# Redesigning a small binder for a threonine transporter

The surface our binder covers is a patch of helices and connecting loops, with hydrophobic and charged side chains close together. It belongs to a protein annotated as a threonine transporter from Alphaproteobacteria, and our sequence may be just one domain.

Here is the target: MTPASASPRREGRIFNSPLEHGLRMLFILNANEGRSADLQRLVSFDYLLVHSGDADGPESLHPAVPFRGGELLVKREALSMGLDRMFSRELIDKRFDHSGITYASNALTAAFLALLASDYARQLAIRARWTIATFGELDDRALDDFMSERIGKWGAEFNRVGSLEKLVL

And here is our starting minibinder, 86 residues long: SLRLRVVFEDPDDAPRRSILTIRIGGARVLRTVTFDDDGEAEVEIDAAPGELITVKHLGDFDPDEDVPPAEKTVRLDDDTTVRLRR

This is the structural model for those sequences.
Amino acid sequence: MTPASASPRREGRIFNSPLEHGLRMLFILNANEGRSADLQRLVSFDYLLVHSGDADGPESLHPAVPFRGGELLVKREALSMGLDRMFSRELIDKRFDHSGITYASNALTAAFLALLASDYARQLAIRARWTIATFGELDDRALDDFMSERIGKWGAEFNRVGSLEKLVL
Amino acid sequence: SLRLRVVFEDPDDAPRRSILTIRIGGARVLRTVTFDDDGEAEVEIDAAPGELITVKHLGDFDPDEDVPPAEKTVRLDDDTTVRLRR
Repeated sequence: MTPASASPRREGRIFNSPLEHGLRMLFILNANEGRSADLQRLVSFDYLLVHSGDADGPESLHPAVPFRGGELLVKREALSMGLDRMFSRELIDKRFDHSGITYASNALTAAFLALLASDYARQLAIRARWTIATFGELDDRALDDFMSERIGKWGAEFNRVGSLEKLVL
Repeated sequence: SLRLRVVFEDPDDAPRRSILTIRIGGARVLRTVTFDDDGEAEVEIDAAPGELITVKHLGDFDPDEDVPPAEKTVRLDDDTTVRLRR
């Protein structure tokens, strides 16, 4: 049984395991076919993938939560571990360029994703394609600038209106 | 071309529909397969008797437990069976 079939229950858990991050990255890397991305770039893409509504995209898959730089660091670690699991299964490739280690899809990435039939998998695919279509051509500086501006703005507003102490978590 | 019989030693380990990667002489070939209730599938490959091949199943992702890849390397003959174990 593939873990992707368990993805719809994540809305009620509010957890992002390394495995869940790795599986989401397959969709991003597949949409990014023909190019590679380093970990920092993938952190930004993963945020946009599940919070697409914050960037005027499709309705977000994850609930709106106050967001700060510290949360990006925790997400970075989980994403790195998830990518390692996907690489160990040969579901993605590692590449080296002048900037260090980058990740890319391979033929097995697409073949594996084609086996996933859940509605959640379809929603991830839609948002991954949107993410790459909208942001895939930005260089790292432009993408980082966009994330810093938008994440800071949205995070500050959430802290003013609905602090974590006022949310049932 | 040759027919290759792929069998999971424990039929319960065989997914219904999956992908095999088969490495033949340095080239990697993908085959979508359906395993029957006995854990068996048959695939056709473009290879000659005497060639060394590696058949690999990627495993599965279970929310509670990862199921690791299974692989086996065999030398082809006219009636080759590859037995995979998790």

Every structure and every effect on binding here is computed from a model of the interface, and none is measured.

At the start, the binder's I19, T21, L30 and L58 gather around the target's L108. The binder's F61 lies among the target's L19, L23, M86 and F112, while binder R28 and K56 form salt bridges with target E90. Each design is made from the best design so far and compared with it.

## L to I at position 30, K to R at position 56

These swaps are predicted to improve binding. On the binder's third strand, I30 covers the target's A107 and L108 just as leucine did. On the fifth, R56 keeps the salt bridge to target E90 and also rests against that residue. Arginine's broad charged head may help, though we can't separate the swaps. We keep both.

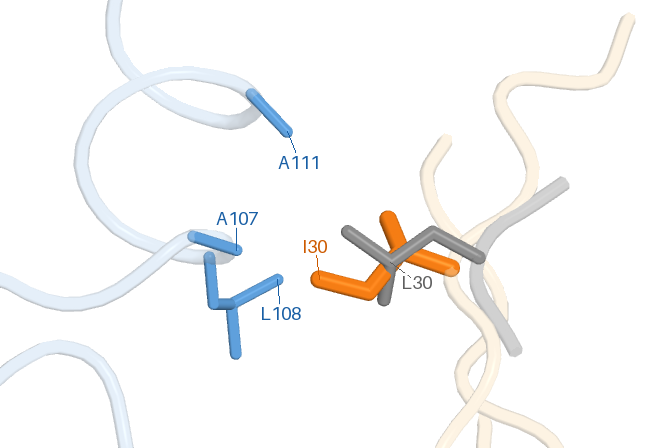
L to I at position 30 beside target A107, L108 and A111, with the old side chain gray, the new one orange and the target's residues blue. Each close-up shows one of several predicted models, with close polar atoms joined by dashes; only those that persist from model to model count as bonds in the text.

## L to V at position 58, P to L at position 63

In silico, this pair should raise affinity substantially. Both are loop positions, and the binder settles differently. V58 trades contacts with target R89 and L91 for L108, keeping F112. Where proline only grazed target R10, L63 reaches L19, M86 and F112, while binder F61 gives up some contacts. The new hydrophobic contact plausibly helps, and both swaps go forward.

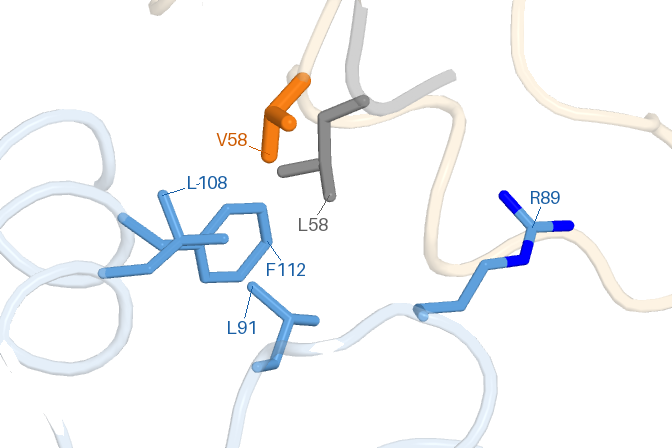
L to V at position 58, with target R89, L91, L108 and F112.

## S to Q at position 18, D to N at position 62

By the model's reckoning, this variant is a much weaker binder. The binder's S18 and D62 only brushed target L115 and R89, and their replacements make no lasting contact. Removing a negative charge near R89 might matter, but the contacts don't explain so large a drop. We keep neither.

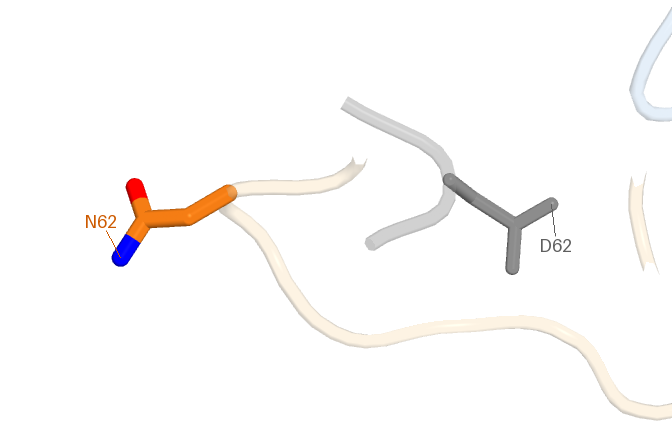
D to N at position 62, with the old binder laid onto the new pose and no target residue close enough to draw.

## I to V at position 19, L to E at position 52, V to L at position 58

Together, these swaps are expected to weaken binding sharply. The shorter V19, on the binder's second strand, holds target L108, A111 and L115 but loses F112. L58 touches the same target residues as valine, and position 52 stays off the interface. Charging position 52 could disturb the binder itself, but no culprit is isolated. We discard the set.

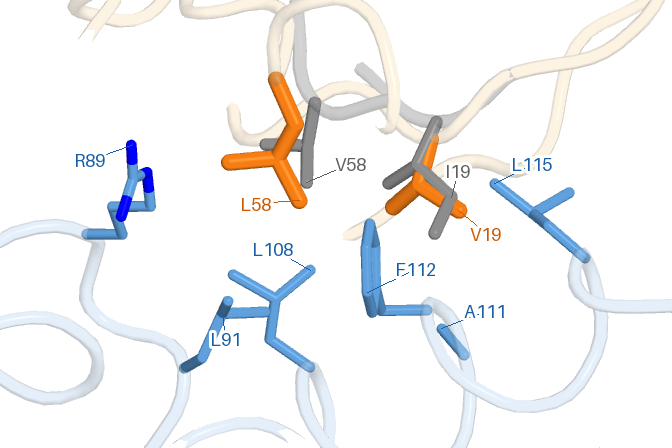
I to V at position 19 and V to L at position 58, with target L108, A111, F112 and L115.

## V to W at position 58, D to W at position 60

In silico, the tryptophans should lower affinity. Binder W58 leaves target L108 and F112 for R89. W60, whose aspartate only skimmed F112, now spreads over target R89, L91, L108 and F112. The binder moves, perhaps to accommodate the rings, so added bulk need not mean a better fit. Neither swap stays.

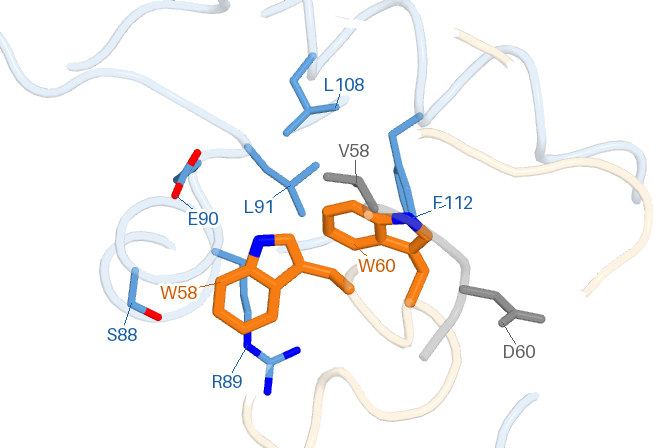
V to W at position 58 and D to W at position 60, with target R89, L91, L108 and F112.

## I to D at position 19, V to A at position 58

The model makes this variant a far weaker binder, and cannot place it reliably on the target. We therefore have no new contacts to read. Both original side chains lay against target L108 and F112, so putting a charge there while trimming its neighbour probably undermines the hydrophobic contact. We drop both.

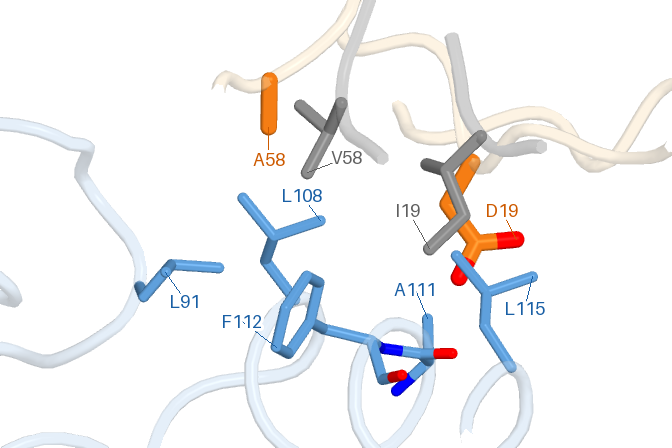
I to D at position 19 and V to A at position 58, laid onto the earlier design's pose beside target L108, A111, F112 and L115.

## R to Y at position 28, E to D at position 65

This pair is predicted to weaken binding greatly. Binder R28 gripped target E90 by both side chain and backbone, and touched L108; tyrosine does none of this. D65 finds a salt bridge to target R10, but the binder shifts and its V58 and L63 leave F112. Losing the arginine is the likelier cause. We keep neither.

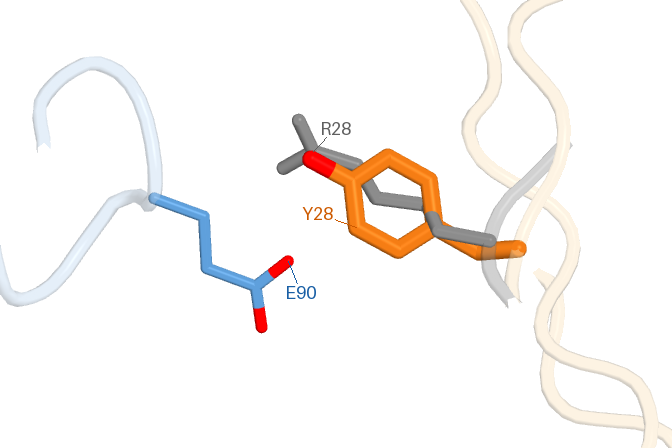
R to Y at position 28 near target E90, with the old binder laid onto the new pose.

## R to K at position 17, I to V at position 19, H to E at position 57

In silico, these swaps should raise affinity. Binder K17 stays against target L115 but loses arginine's hydrogen bond to the A114 backbone. V19 again gives up F112, and position 57 makes no steady contact.

The gain may come from repositioning: binder D60 makes a backbone hydrogen bond to target R89, and F61 picks up target L19 and L23. Notice that V19 also appeared in a design that fared badly, so its company matters. We carry all three forward.

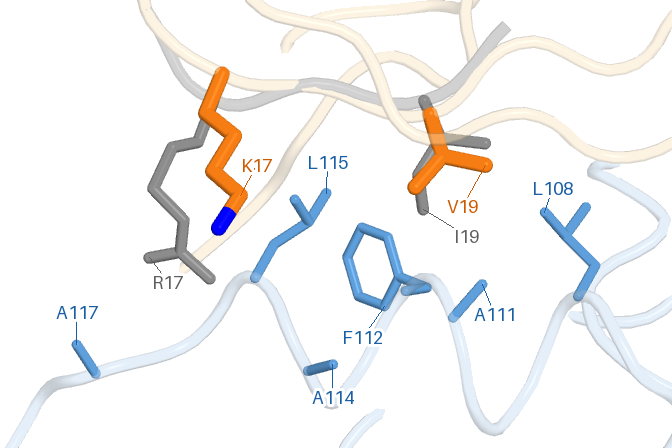
R to K at position 17 and I to V at position 19, with target L108, A111, F112, A114 and L115.

## R to Y at position 56, V to Y at position 58, F to M at position 61

By the model's reckoning, this variant binds more weakly. Binder Y56 loses target E90. Y58 hydrogen-bonds to the target's R89 backbone but leaves F112. And M61, in the shifted binder, retains only R89 and F112 from the broad patch that phenylalanine covered. Any of these losses could contribute, and we set the swaps aside.

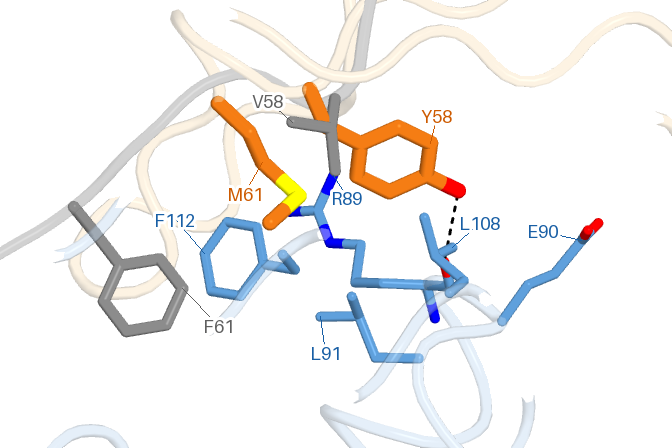
V to Y at position 58 and F to M at position 61, with the old binder laid onto the new pose near target R89, L91, L108 and F112.

## R to K at position 23, R to Y at position 28, V to P at position 58

These swaps are expected to weaken binding severely. On the binder's second strand, K23 preserves arginine's salt bridge to target E90. Y28, however, loses E90 and the hydrogen bond to target N106. P58 gains a backbone hydrogen bond to R89 but leaves L108, as does binder T21. Tyrosine at 28 is again a suspect, though not isolated. None goes forward.

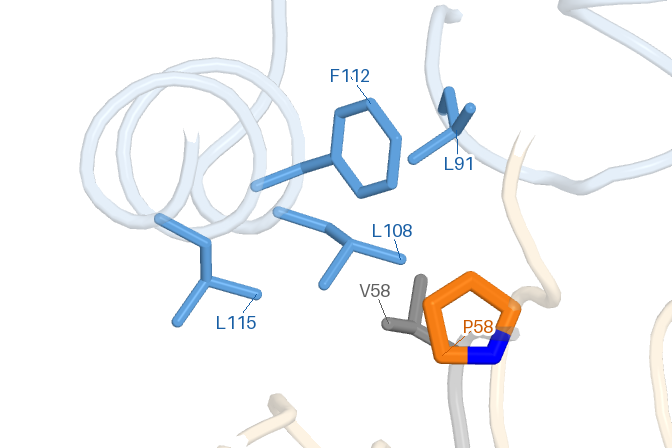
V to P at position 58, with target L91, L108, F112 and L115.

## V to A at position 19, D to Y at position 66

In silico, this pair should lower affinity considerably. Binder A19 is apparently too short to do more than graze target L108, A111 and L115. On the seventh strand, Y66 leans against target R89 but cannot replace aspartate's salt bridges to R85 and R89. Hydrophobic and charged contacts suffer together, and we keep neither swap.

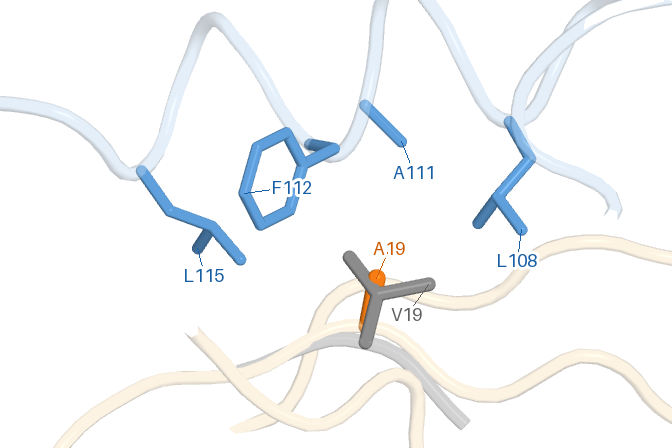
V to A at position 19, with target L108, A111, F112 and L115.

## D to Q at position 64, P to S at position 68

The model rates this variant a weaker binder. Neither loop position does much directly: Q64 gains a glancing contact with target R89, and S68 loses one. Yet the binder moves, its V19 leaving target L108 and its R56 leaving E90. Perhaps proline's stiffness helped hold the loop. We discard both.

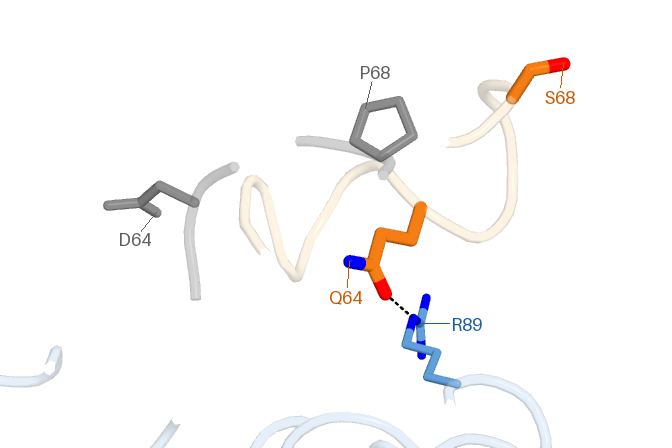
D to Q at position 64 and P to S at position 68 near target R89, with the old binder laid onto the new pose.

## I to L at position 30, F to I at position 61, D to P at position 64

These swaps are predicted to leave binding about the same. Binder L30 still covers target A107 and L108, and P64 stays clear. I61 keeps target L23, M86 and F112, with less reach than phenylalanine. Binder D66 loses its salt bridges, while G59 and L63 gain contacts with target R89, possibly compensating. The best design so far stands.

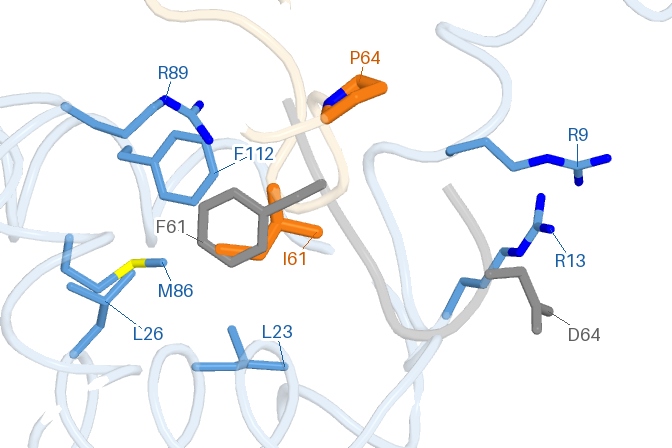
F to I at position 61 and D to P at position 64, with the old binder laid onto the new pose near target L23, M86, R89 and F112.

## R to D at position 23, R to W at position 56

In silico, this pair should reduce affinity. Both binder arginines formed salt bridges with target E90. Now D23 brings a like charge and makes no stable contact, while W56 only skims the glutamate. Binder R28 also loses hydrogen bonds, suggesting that these arginines work as a group. Neither swap stays.

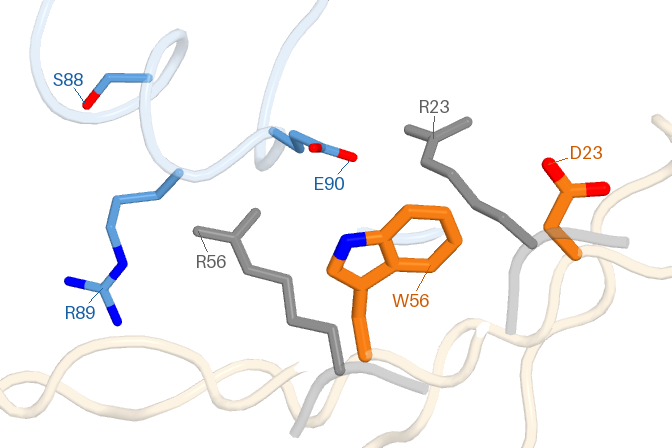
R to D at position 23 and R to W at position 56, with target S88, R89 and E90.

## R to Y at position 23, R to L at position 56

By the model's reckoning, this variant is a weaker binder. Its Y23 hydrogen-bonds to target E90, but L56 hardly reaches it, and binder R28 loses its salt bridge too. A neutral hydrogen bond seems a poor substitute for the charge pairing. We leave both behind.

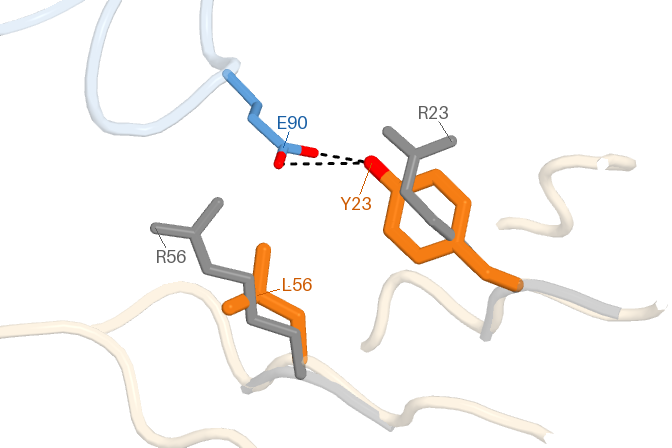
R to Y at position 23 and R to L at position 56 near target E90, with the old binder laid onto the new pose.

## R to M at position 23, D to N at position 64

These swaps are expected to weaken binding markedly. Binder M23 has no charge to offer target E90, and R28 loses its bond to target N106. N64 merely brushes target R10. The missing salt bridge is a plausible cause, though it doesn't explain the size of the drop. We keep neither.

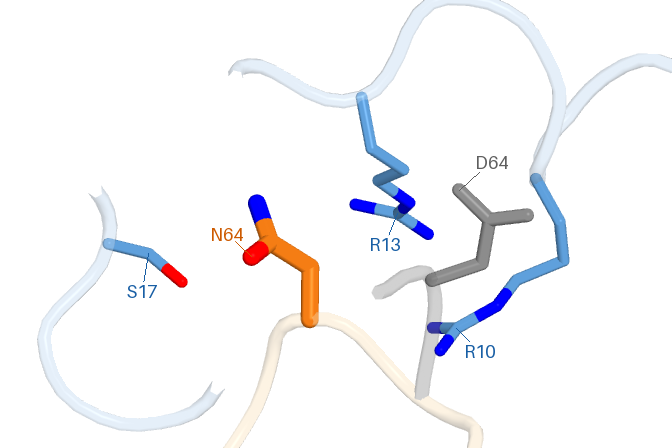
D to N at position 64 near target R10, R13 and S17, with the old binder laid onto the new pose.

## What this target wants

The best design overall adds K17, V19, I30, R56, E57, V58 and L63 to the starting binder. It is predicted to bind far better than the start, with a confidently modelled interface.

Here is its sequence: SLRLRVVFEDPDDAPRKSVLTIRIGGARVIRTVTFDDDGEAEVEIDAAPGELITVREVGDFDLDEDVPPAEKTVRLDDDTTVRLRR

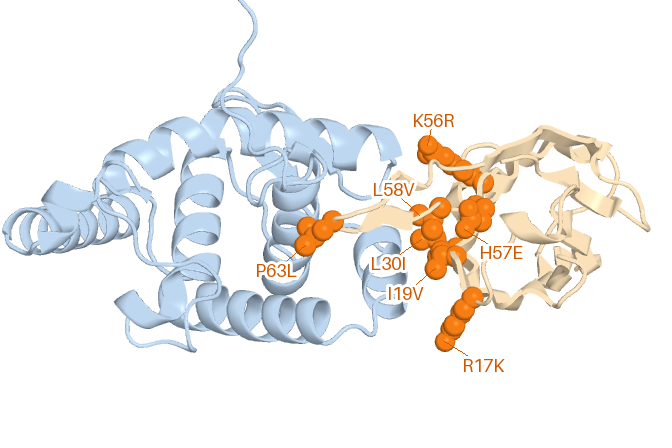
The final complex, with the target pale blue, the binder pale orange and the side chains that differ from the start as orange spheres.

Since the swaps came in groups, the lessons about single positions are inferences. The predictions favor medium-sized hydrophobic side chains over the target's A107, L108, A111, F112 and L115: valine or isoleucine at binder position 19, isoleucine or leucine at 30, and valine at 58. Binder position 61 suits phenylalanine against target L23, M86 and F112, though isoleucine is tolerated in one combination.

They also favor arginines at binder positions 23, 28 and 56 around target E90. Aspartate at binder position 66 complements target R85 and R89, although one design loses those salt bridges without a predicted cost.

What the predictions suggest avoiding is a charged or tiny side chain at binder position 19, bulky rings or drastic trimming at 58, and the removal of positive charge around the target's E90.